User: The target is a lumazine-binding protein from Micrococcales, possibly a single domain of it, and the binder is a nanobody.

Target: MSEAAAVEAAVQQYVDGCKAADADAVRDAFDENSVMWGYLGPDYVTMTGAEFAANVVATAEPSGPEYSFEIHGITVTGDVAHAVLDERGFLGADFRNHFGLVKRDGAWRITSKVFTTV

Starting nanobody: QVQLVETGGGLVQAGGSLRLSCVASGGTFDINFLGWFRQAPGKERDFVAGIIGIINYTYYQDSVKGRFTISRDNAKNTVYLQMNSLKPEDTAVYYCKAFLTDLDGNKKKKKVWGRGTLVTVSS

A model of the two together, with the target as the first chain:
Amino acid sequence: MSEAAAVEAAVQQYVDGCKAADADAVRDAFDENSVMWGYLGPDYVTMTGAEFAANVVATAEPSGPEYSFEIHGITVTGDVAHAVLDERGFLGADFRNHFGLVKRDGAWRITSKVFTTV
Amino acid sequence: QVQLVETGGGLVQAGGSLRLSCVASGGTFDINFLGWFRQAPGKERDFVAGIIGIINYTYYQDSVKGRFTISRDNAKNTVYLQMNSLKPEDTAVYYCKAFLTDLDGNKKKKKVWGRGTLVTVSS
């Protein structure tokens, strides 16, 4: 598996967790020290990855059949990476997410999520 | 035990409005999510609108966006669904759902449903 494919797989775990409202899967996709910042509609929000998993994903309903996504914009430099996730039909809205990732102990994890509602 | 009771259903002509209320009572709890679902005859129960409590984020099924508004009154432990521009396809039993942490015991998380209120929209 190439490093780019491994980064994509880490983002795919986030996608699968959000789609299924599986908070444990989303929490495990994030680094333990992860933080996110972004715009939820017009509102600026910030929280840790763990807070997102526990307080947003865990309380949401699984996404419906209209949910769709695209992972792209993957760049890898050694043990750090960036990826873009476009998703539609999450929490009634569409989002573009910019992920920062690090590889630690053989696994890629999301350290940052900078996002906006589109 | 925590109970959810919906009120405000009834018969209304297409284009009309109704306001549903859901009151949570019976215990001490933190509410993590409040939402409305509906079940049309012969259909599965579908999500309509919700509030994720910690960030006070509201979101809607696409078919009701712009016509329905969810809101809450924390002092009254009540969630509302204002339904405007009603269509015959909005006819359903509307259910309130809460995802909450029960503070009267071991802080278990629970999903609680109301018993529903019927909304009929005539053409």
């Amino acid at each position: 598996m190439s490093e780019a494919a491994a980064v994509e797989a880490a983002v795919q775990q986030y996608v699968d967790g959000c789609k299924a409202a599986d908070a444990d899967a989303v929490r495990d996709a994030f680094d333990e020290n992860s933080v996110m910042w972004g715009y939820l509609g017009p509102d600026y929000v910030t929280m840790t990855g763990a807070e997102f998993a526990a307080n947003v994903v865990a309380t949401a309903e699984p996404s419906g059949p209209e949910y769709s996504f695209e992972i792209h914009g993957i760049t890898v430099t050694g043990d750090v990476a960036h990826a873009v996730l476009d998703e539609r039909g999450f929490l009634g809205a569409d989002f573009r997410n910019h992920f920062g990732l690090v590889k630690r102990d053989g696994a890629w994890r999301i350290t940052s999520k900078v996002f906006t509602t589109v | 035990q925590v109970q959810l009771v919906e009120t405000g259903g009834g018969l209304v002509q297409a284009g009309g409005s109704l306001r549903l209320s859901c009151v949570a009572s019976g215990g001490t709890f933190d509410i993590n999510f409040l939402g409305w679902f509906r079940q049309a005859p012969g259909k599965e129960r579908d999500f309509v609108a919700g509030i994720i409590g910690i960030i006070n984020y509201t979101y809607y099924q696409d078919s009701v966006k712009g016509r329905f508004t969810i809101s809450r009154d924390n002092a009254k432990n009540t969630v509302y669904l204002q339904m405007n521009s009603l269509k015959p396809e909005d006819t359903a039993v509307y259910y309130c759902k809460a995802f909450l942490t029960d503070l009267d015991g071991n802080k278990k998380k629970k999903k609680v449903w109301g018993r529903g209120t019927l909304v009929t929209v005539s053409s």

How does this design sit on the target?

Reply: All structures and binding outcomes here are computational predictions, not measured results. Numbering runs sequentially along each chain, without an antibody scheme.

The binder's CDR2 covers a largely hydrophobic patch. Its I52 rests against target V56 and L91, I54 against target N55, and Y59 against target L91. Binder Y57 lies on target L40 and L91 and hydrogen-bonds to the L91 backbone.

Binder F33 in CDR1 and F99 in CDR3 meet T59 on a target helix. Target E61, in the following loop, touches framework F37 and forms a salt bridge with CDR3's K97. Framework K65 hydrogen-bonds to the backbone of target G92.

User: What does I54→F do in the first round?

Reply: The modelled interface improves. Isoleucine at this CDR2 position reaches only target N55, while phenylalanine also lies against M47 and E51. The larger ring probably spans the gap between the helix and the methionine on a neighbouring strand, burying more surface. F54 enters the parent sequence, the best design so far, on which each new round builds.

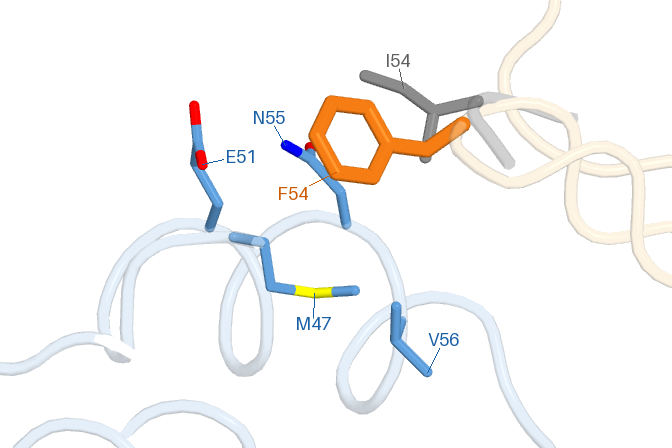
I54→F is shown with the old side chain gray, the new one orange, and target M47, E51, N55 and V56 blue. Each close-up shows one of several predicted models, with close polar atoms joined by dashes; the description keeps to bonds found in a majority of the models.

User: What about F99→G?

Reply: The modelled interface is essentially unchanged, and the parent sequence keeps F99. Glycine gives up the ring's contact with target T59 and makes no lasting contact of its own. Losing a whole side chain so cheaply suggests that this CDR3 ring contributes little overall.

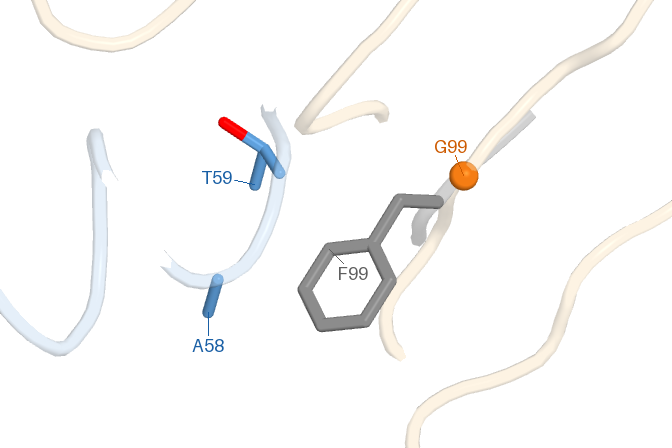
F99→G is shown beside target A58 and T59.

User: And Y59→F, in the binder's CDR2?

Reply: The modelled interface deteriorates sharply. Tyrosine sits against target L91, but with phenylalanine the nanobody has no reliable placement. Only the hydroxyl is removed, so it probably matters, although the parent's contacts do not show why. Y59 stays.

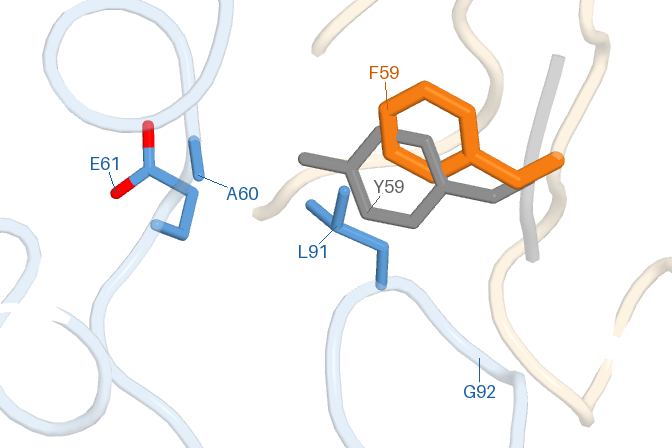
Binder Y59→F appears with target A60, E61, L91 and G92.

User: How does Y59→V fare?

Reply: It causes a large deterioration and is dropped. The model cannot settle on a binding arrangement. Valine is hydrophobic, but it is short and has no hydroxyl, so it probably cannot reproduce tyrosine's fit against target L91.

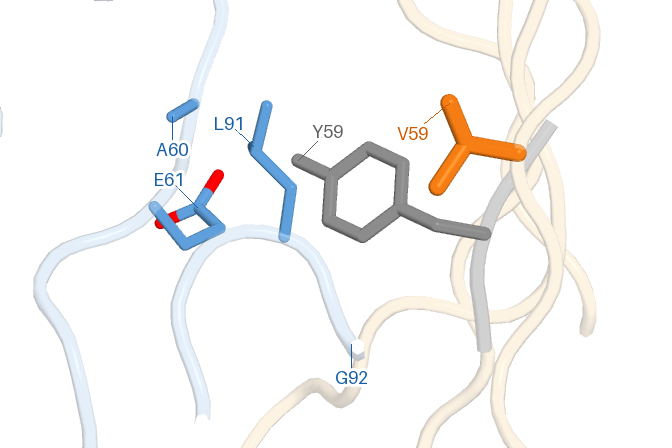
Binder Y59→V is drawn near target A60, E61, L91 and G92.

User: What happens with Y59→K?

Reply: The modelled interface deteriorates severely, so tyrosine remains. No dependable pose replaces the one with the ring on target L91. Lysine has length and a polar tip, but a flexible, charged chain is presumably a poor substitute for a flat ring beside a leucine.

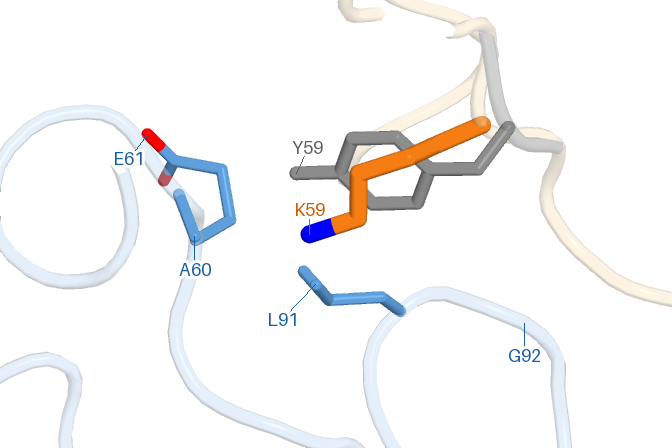
Binder Y59→K is overlaid on the parent's pose, near target A60, E61, L91 and G92.

User: What does Y57→M do, in the same loop?

Reply: A steep deterioration follows, and Y57 is retained. This tyrosine both covers target L40 and L91 and hydrogen-bonds to the L91 backbone, whereas the variant cannot be placed with confidence. Methionine keeps some hydrophobic character, so the likely loss is the ring's shape, the hydrogen bond, or both.

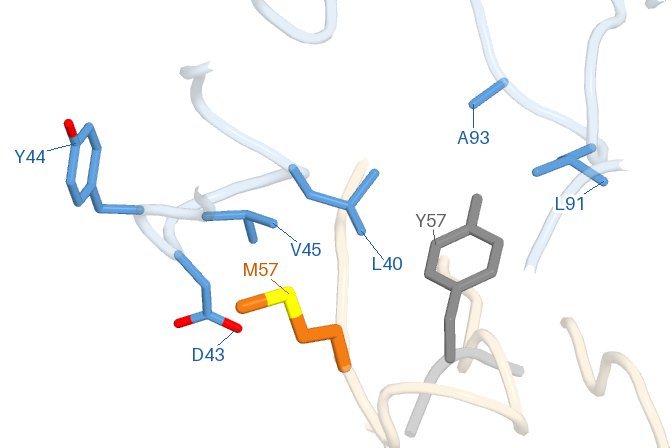
Y57→M is shown among target L40, D43, Y44, V45, L91 and A93.

User: What about Y59→N?

Reply: The modelled interface deteriorates greatly, and the mutation is discarded. The pose is too uncertain to assign new contacts. Asparagine can hydrogen-bond, but its amide sits much closer to the backbone than tyrosine's hydroxyl, and it probably offers target L91 too little nonpolar surface.

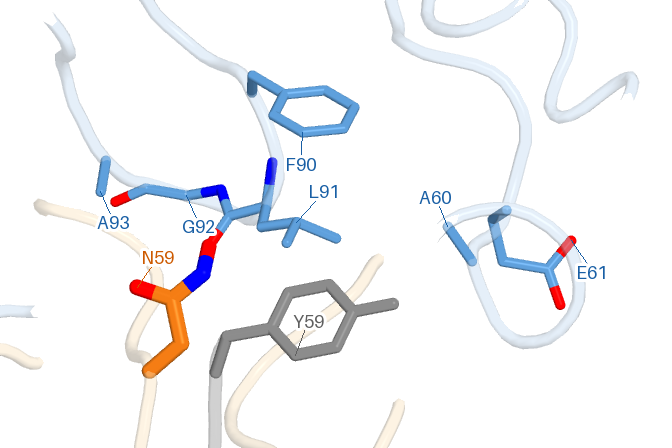
Binder Y59→N appears with target A60, E61 and F90 through A93.

User: And Y59→A?

Reply: This round also brings a large deterioration, leaving the parent sequence as it is. Alanine trims the side chain that meets target L91 to a methyl group, and no convincing pose emerges. Since so small a residue is unlikely to clash, the result points to the loss of something tyrosine supplies.

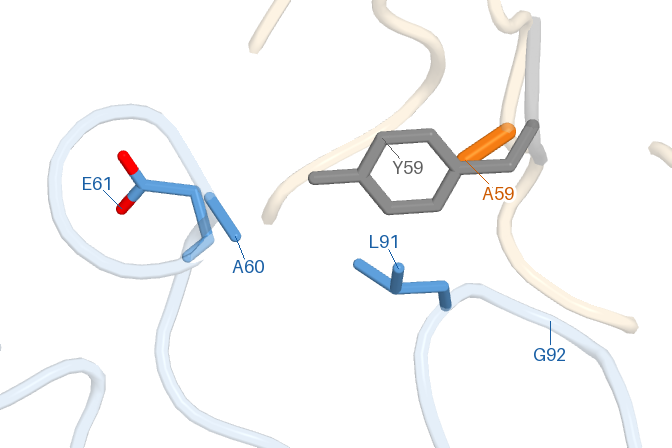
Binder Y59→A is laid onto the parent's pose beside target A60, E61, L91 and G92.

User: How does the pair L34→W/I52→T do?

Reply: The modelled interface deteriorates sharply, and neither mutation is kept. In the parent, binder I52 touches target V56 and L91, while L34 in CDR1 has no consistent target contact. The variant's placement is unresolved. Threonine may be too small and polar for that patch, or tryptophan may disturb the nanobody's own packing, but the pair cannot separate these possibilities.

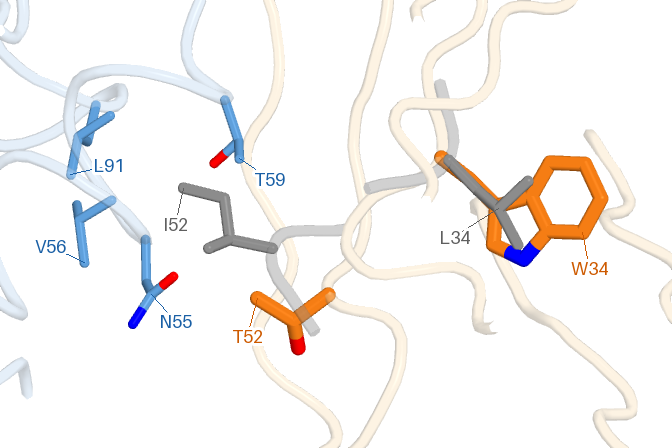
L34→W/I52→T is overlaid on the parent's pose with target N55, V56, T59 and L91.

User: What comes of F54→E/K111→V?

Reply: The modelled interface deteriorates severely, so both are left behind. Binder F54 lies across target M47, E51 and N55, whereas K111 in CDR3 has no stable contact, and the variant has no trustworthy pose. Replacing the ring with a negative charge near target E51 is a plausible cause, though neither mutation is tested alone.

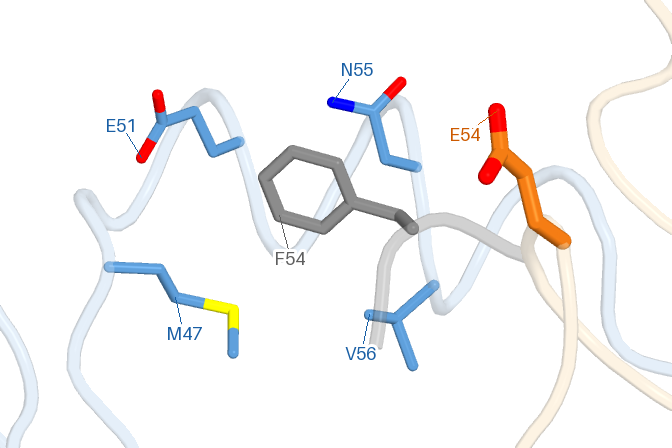
F54→E is placed on the parent's pose next to target M47, E51, N55 and V56.

User: What about Y59→L/F99→L?

Reply: There is a large deterioration, and the parent sequence stands. The binder loses the rings that meet target L91 and T59 respectively, and its position becomes uncertain. Earlier single mutations make the loss of tyrosine the likelier cause, since binder position 99 tolerates even glycine.

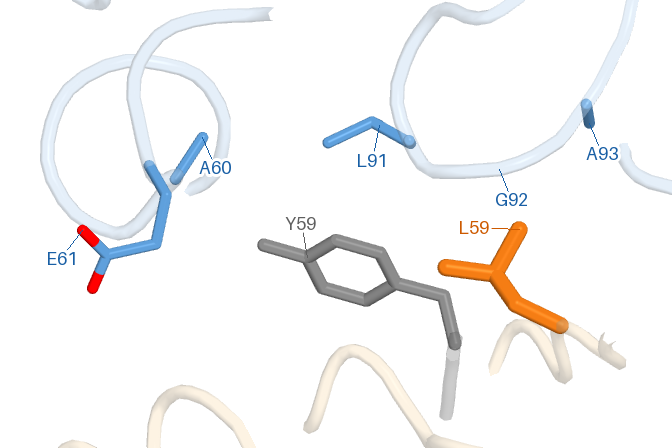
Binder Y59→L is shown with target A60, E61, L91, G92 and A93.

User: And N32→L/F99→V?

Reply: With this pair the modelled interface improves, and both join the parent sequence. In CDR1, N32 only grazes target T59, whereas leucine settles against it. In CDR3 the reverse happens, with valine just brushing the threonine that phenylalanine rests on. Leucine may suit the threonine's methyl group while the ring is dispensable, but the gain belongs to the pair.

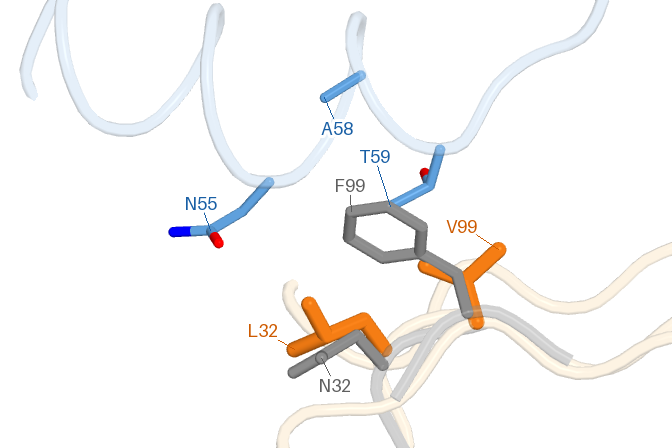
N32→L/F99→V is drawn beside target N55, A58 and T59.

User: What does Y59→D do?

Reply: It makes the modelled interface deteriorate greatly and is not adopted. The parent's contact with target L91 gives way to an ill-defined pose. Aspartate lacks tyrosine's ring and reach, and its charge is probably unwelcome beside target L91 and E61.

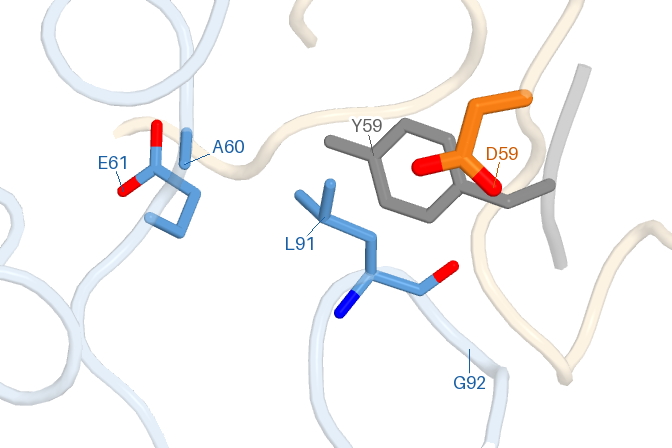
Binder Y59→D appears near target A60, E61, L91 and G92.

User: How about Y59→V/K97→Y?

Reply: The deterioration is again severe, and neither carries forward. The pair removes both the ring on target L91 and the positive charge that pairs with target E61, and no reliable complex is predicted. Y59→V is already very damaging alone in an earlier parent, so this round says little about binder K97.

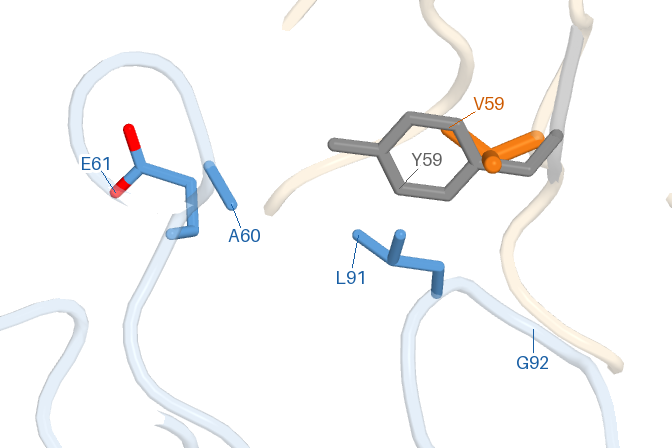
Binder Y59→V is overlaid on the parent's pose with target A60, E61, L91 and G92.

User: What happens with G53→I?

Reply: The modelled interface improves, and I53 becomes part of the parent sequence. Neither residue makes a persistent target contact, so the contacts do not explain the gain. One possibility is that replacing flexible glycine with a branched residue steadies CDR2 between binder I52 and F54.

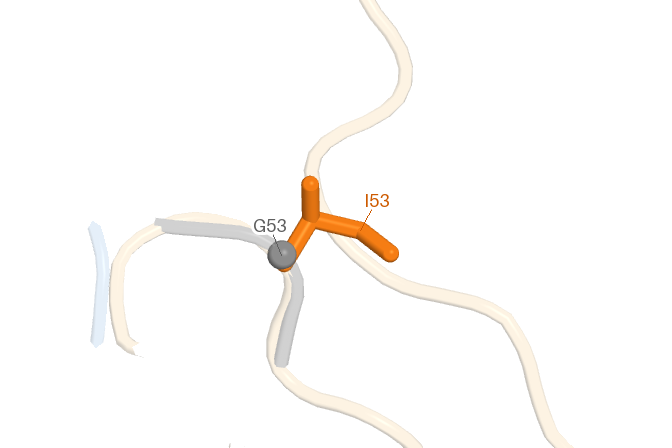
G53→I is shown with no target residue near enough to draw.

User: What about F33→S/V99→I?

Reply: This round improves the modelled interface, and both mutations are kept. Serine in CDR1 preserves phenylalanine's contact with target T59 and adds a hydrogen bond to its backbone. Isoleucine in CDR3 rests against that threonine, which valine only skims.

Elsewhere, binder I52 gains contact with target A60, and binder Y59 gains a hydrogen bond to the target E61 backbone. A smaller residue at 33 may let the nanobody settle closer, though the two mutations' shares are not separable.

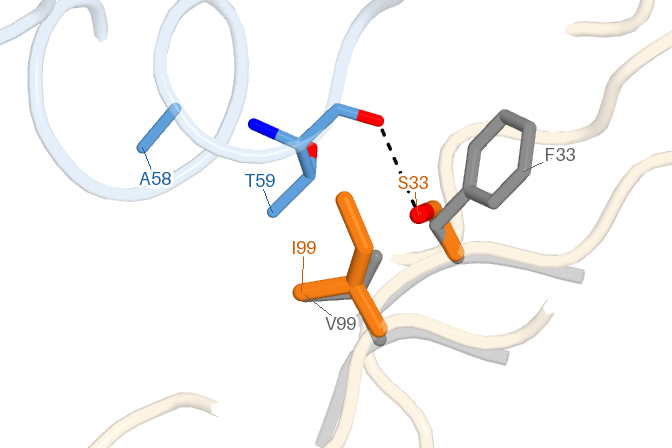
F33→S/V99→I is drawn with target A58 and T59.

User: And S33→R/Y59→P?

Reply: The modelled interface deteriorates sharply, so the parent sequence is retained. Arginine keeps serine's contact and backbone hydrogen bond with target T59. Proline, however, loses tyrosine's hydrogen bond to target E61 and only brushes L91 and G92, while binder I52 loses target A60 and L91. The losses cluster in CDR2, which suggests proline is responsible, without clearing arginine.

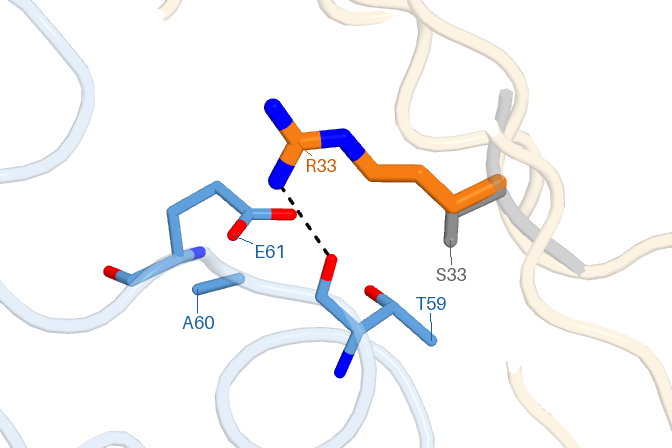
S33→R is shown beside target T59, A60 and E61.

User: Which design is best overall?

Reply: It carries N32→L/F33→S/G53→I/I54→F/F99→I, and its modelled interface is confident and greatly improved over the start.

Best design: QVQLVETGGGLVQAGGSLRLSCVASGGTFDILSLGWFRQAPGKERDFVAGIIIFINYTYYQDSVKGRFTISRDNAKNTVYLQMNSLKPEDTAVYYCKAILTDLDGNKKKKKVWGRGTLVTVSS

Alongside the retained contacts described above, binder F47 touches target E61, binder I55 lies against target L40 and V56, and binder K109 hydrogen-bonds to the target A54 backbone.

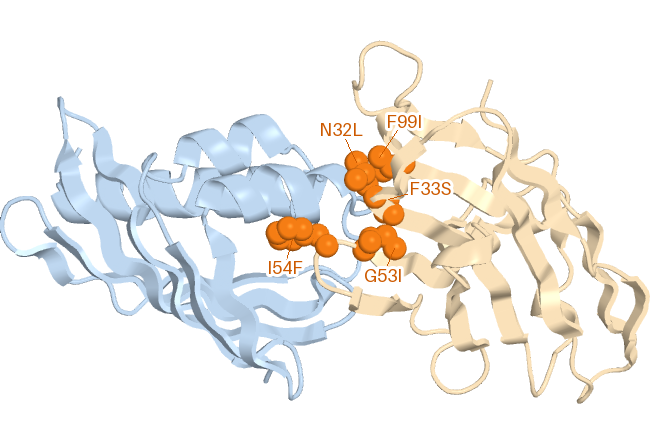
The whole final complex is shown with the target pale blue, the binder pale orange, and side chains that differ from the start as orange spheres.

User: What does this target want from a binder?

Reply: The predictions favor a hydrophobic, aromatic CDR2 over target L40, V56 and L91, anchored by hydrogen bonds to exposed backbone. Binder Y57 and Y59 provide both packing and hydrogen bonds, with I52 and I55 filling in alongside. The predictions also favor phenylalanine at binder 54, reaching target M47, E51 and N55, and isoleucine over glycine at binder 53.

Around target T59, the favored combination is aliphatic side chains at binder 32 and 99 with a small hydrogen-bonding residue at 33, although these gains come from paired mutations. Binder K97 supplies a countercharge to target E61, but its importance is not isolated.

The predictions weigh most consistently against replacing binder Y59, even with phenylalanine, and they also disfavor methionine at 57. Less certainly, because each comes with another mutation, they argue against a small polar residue at binder 52 or an acidic one at 54.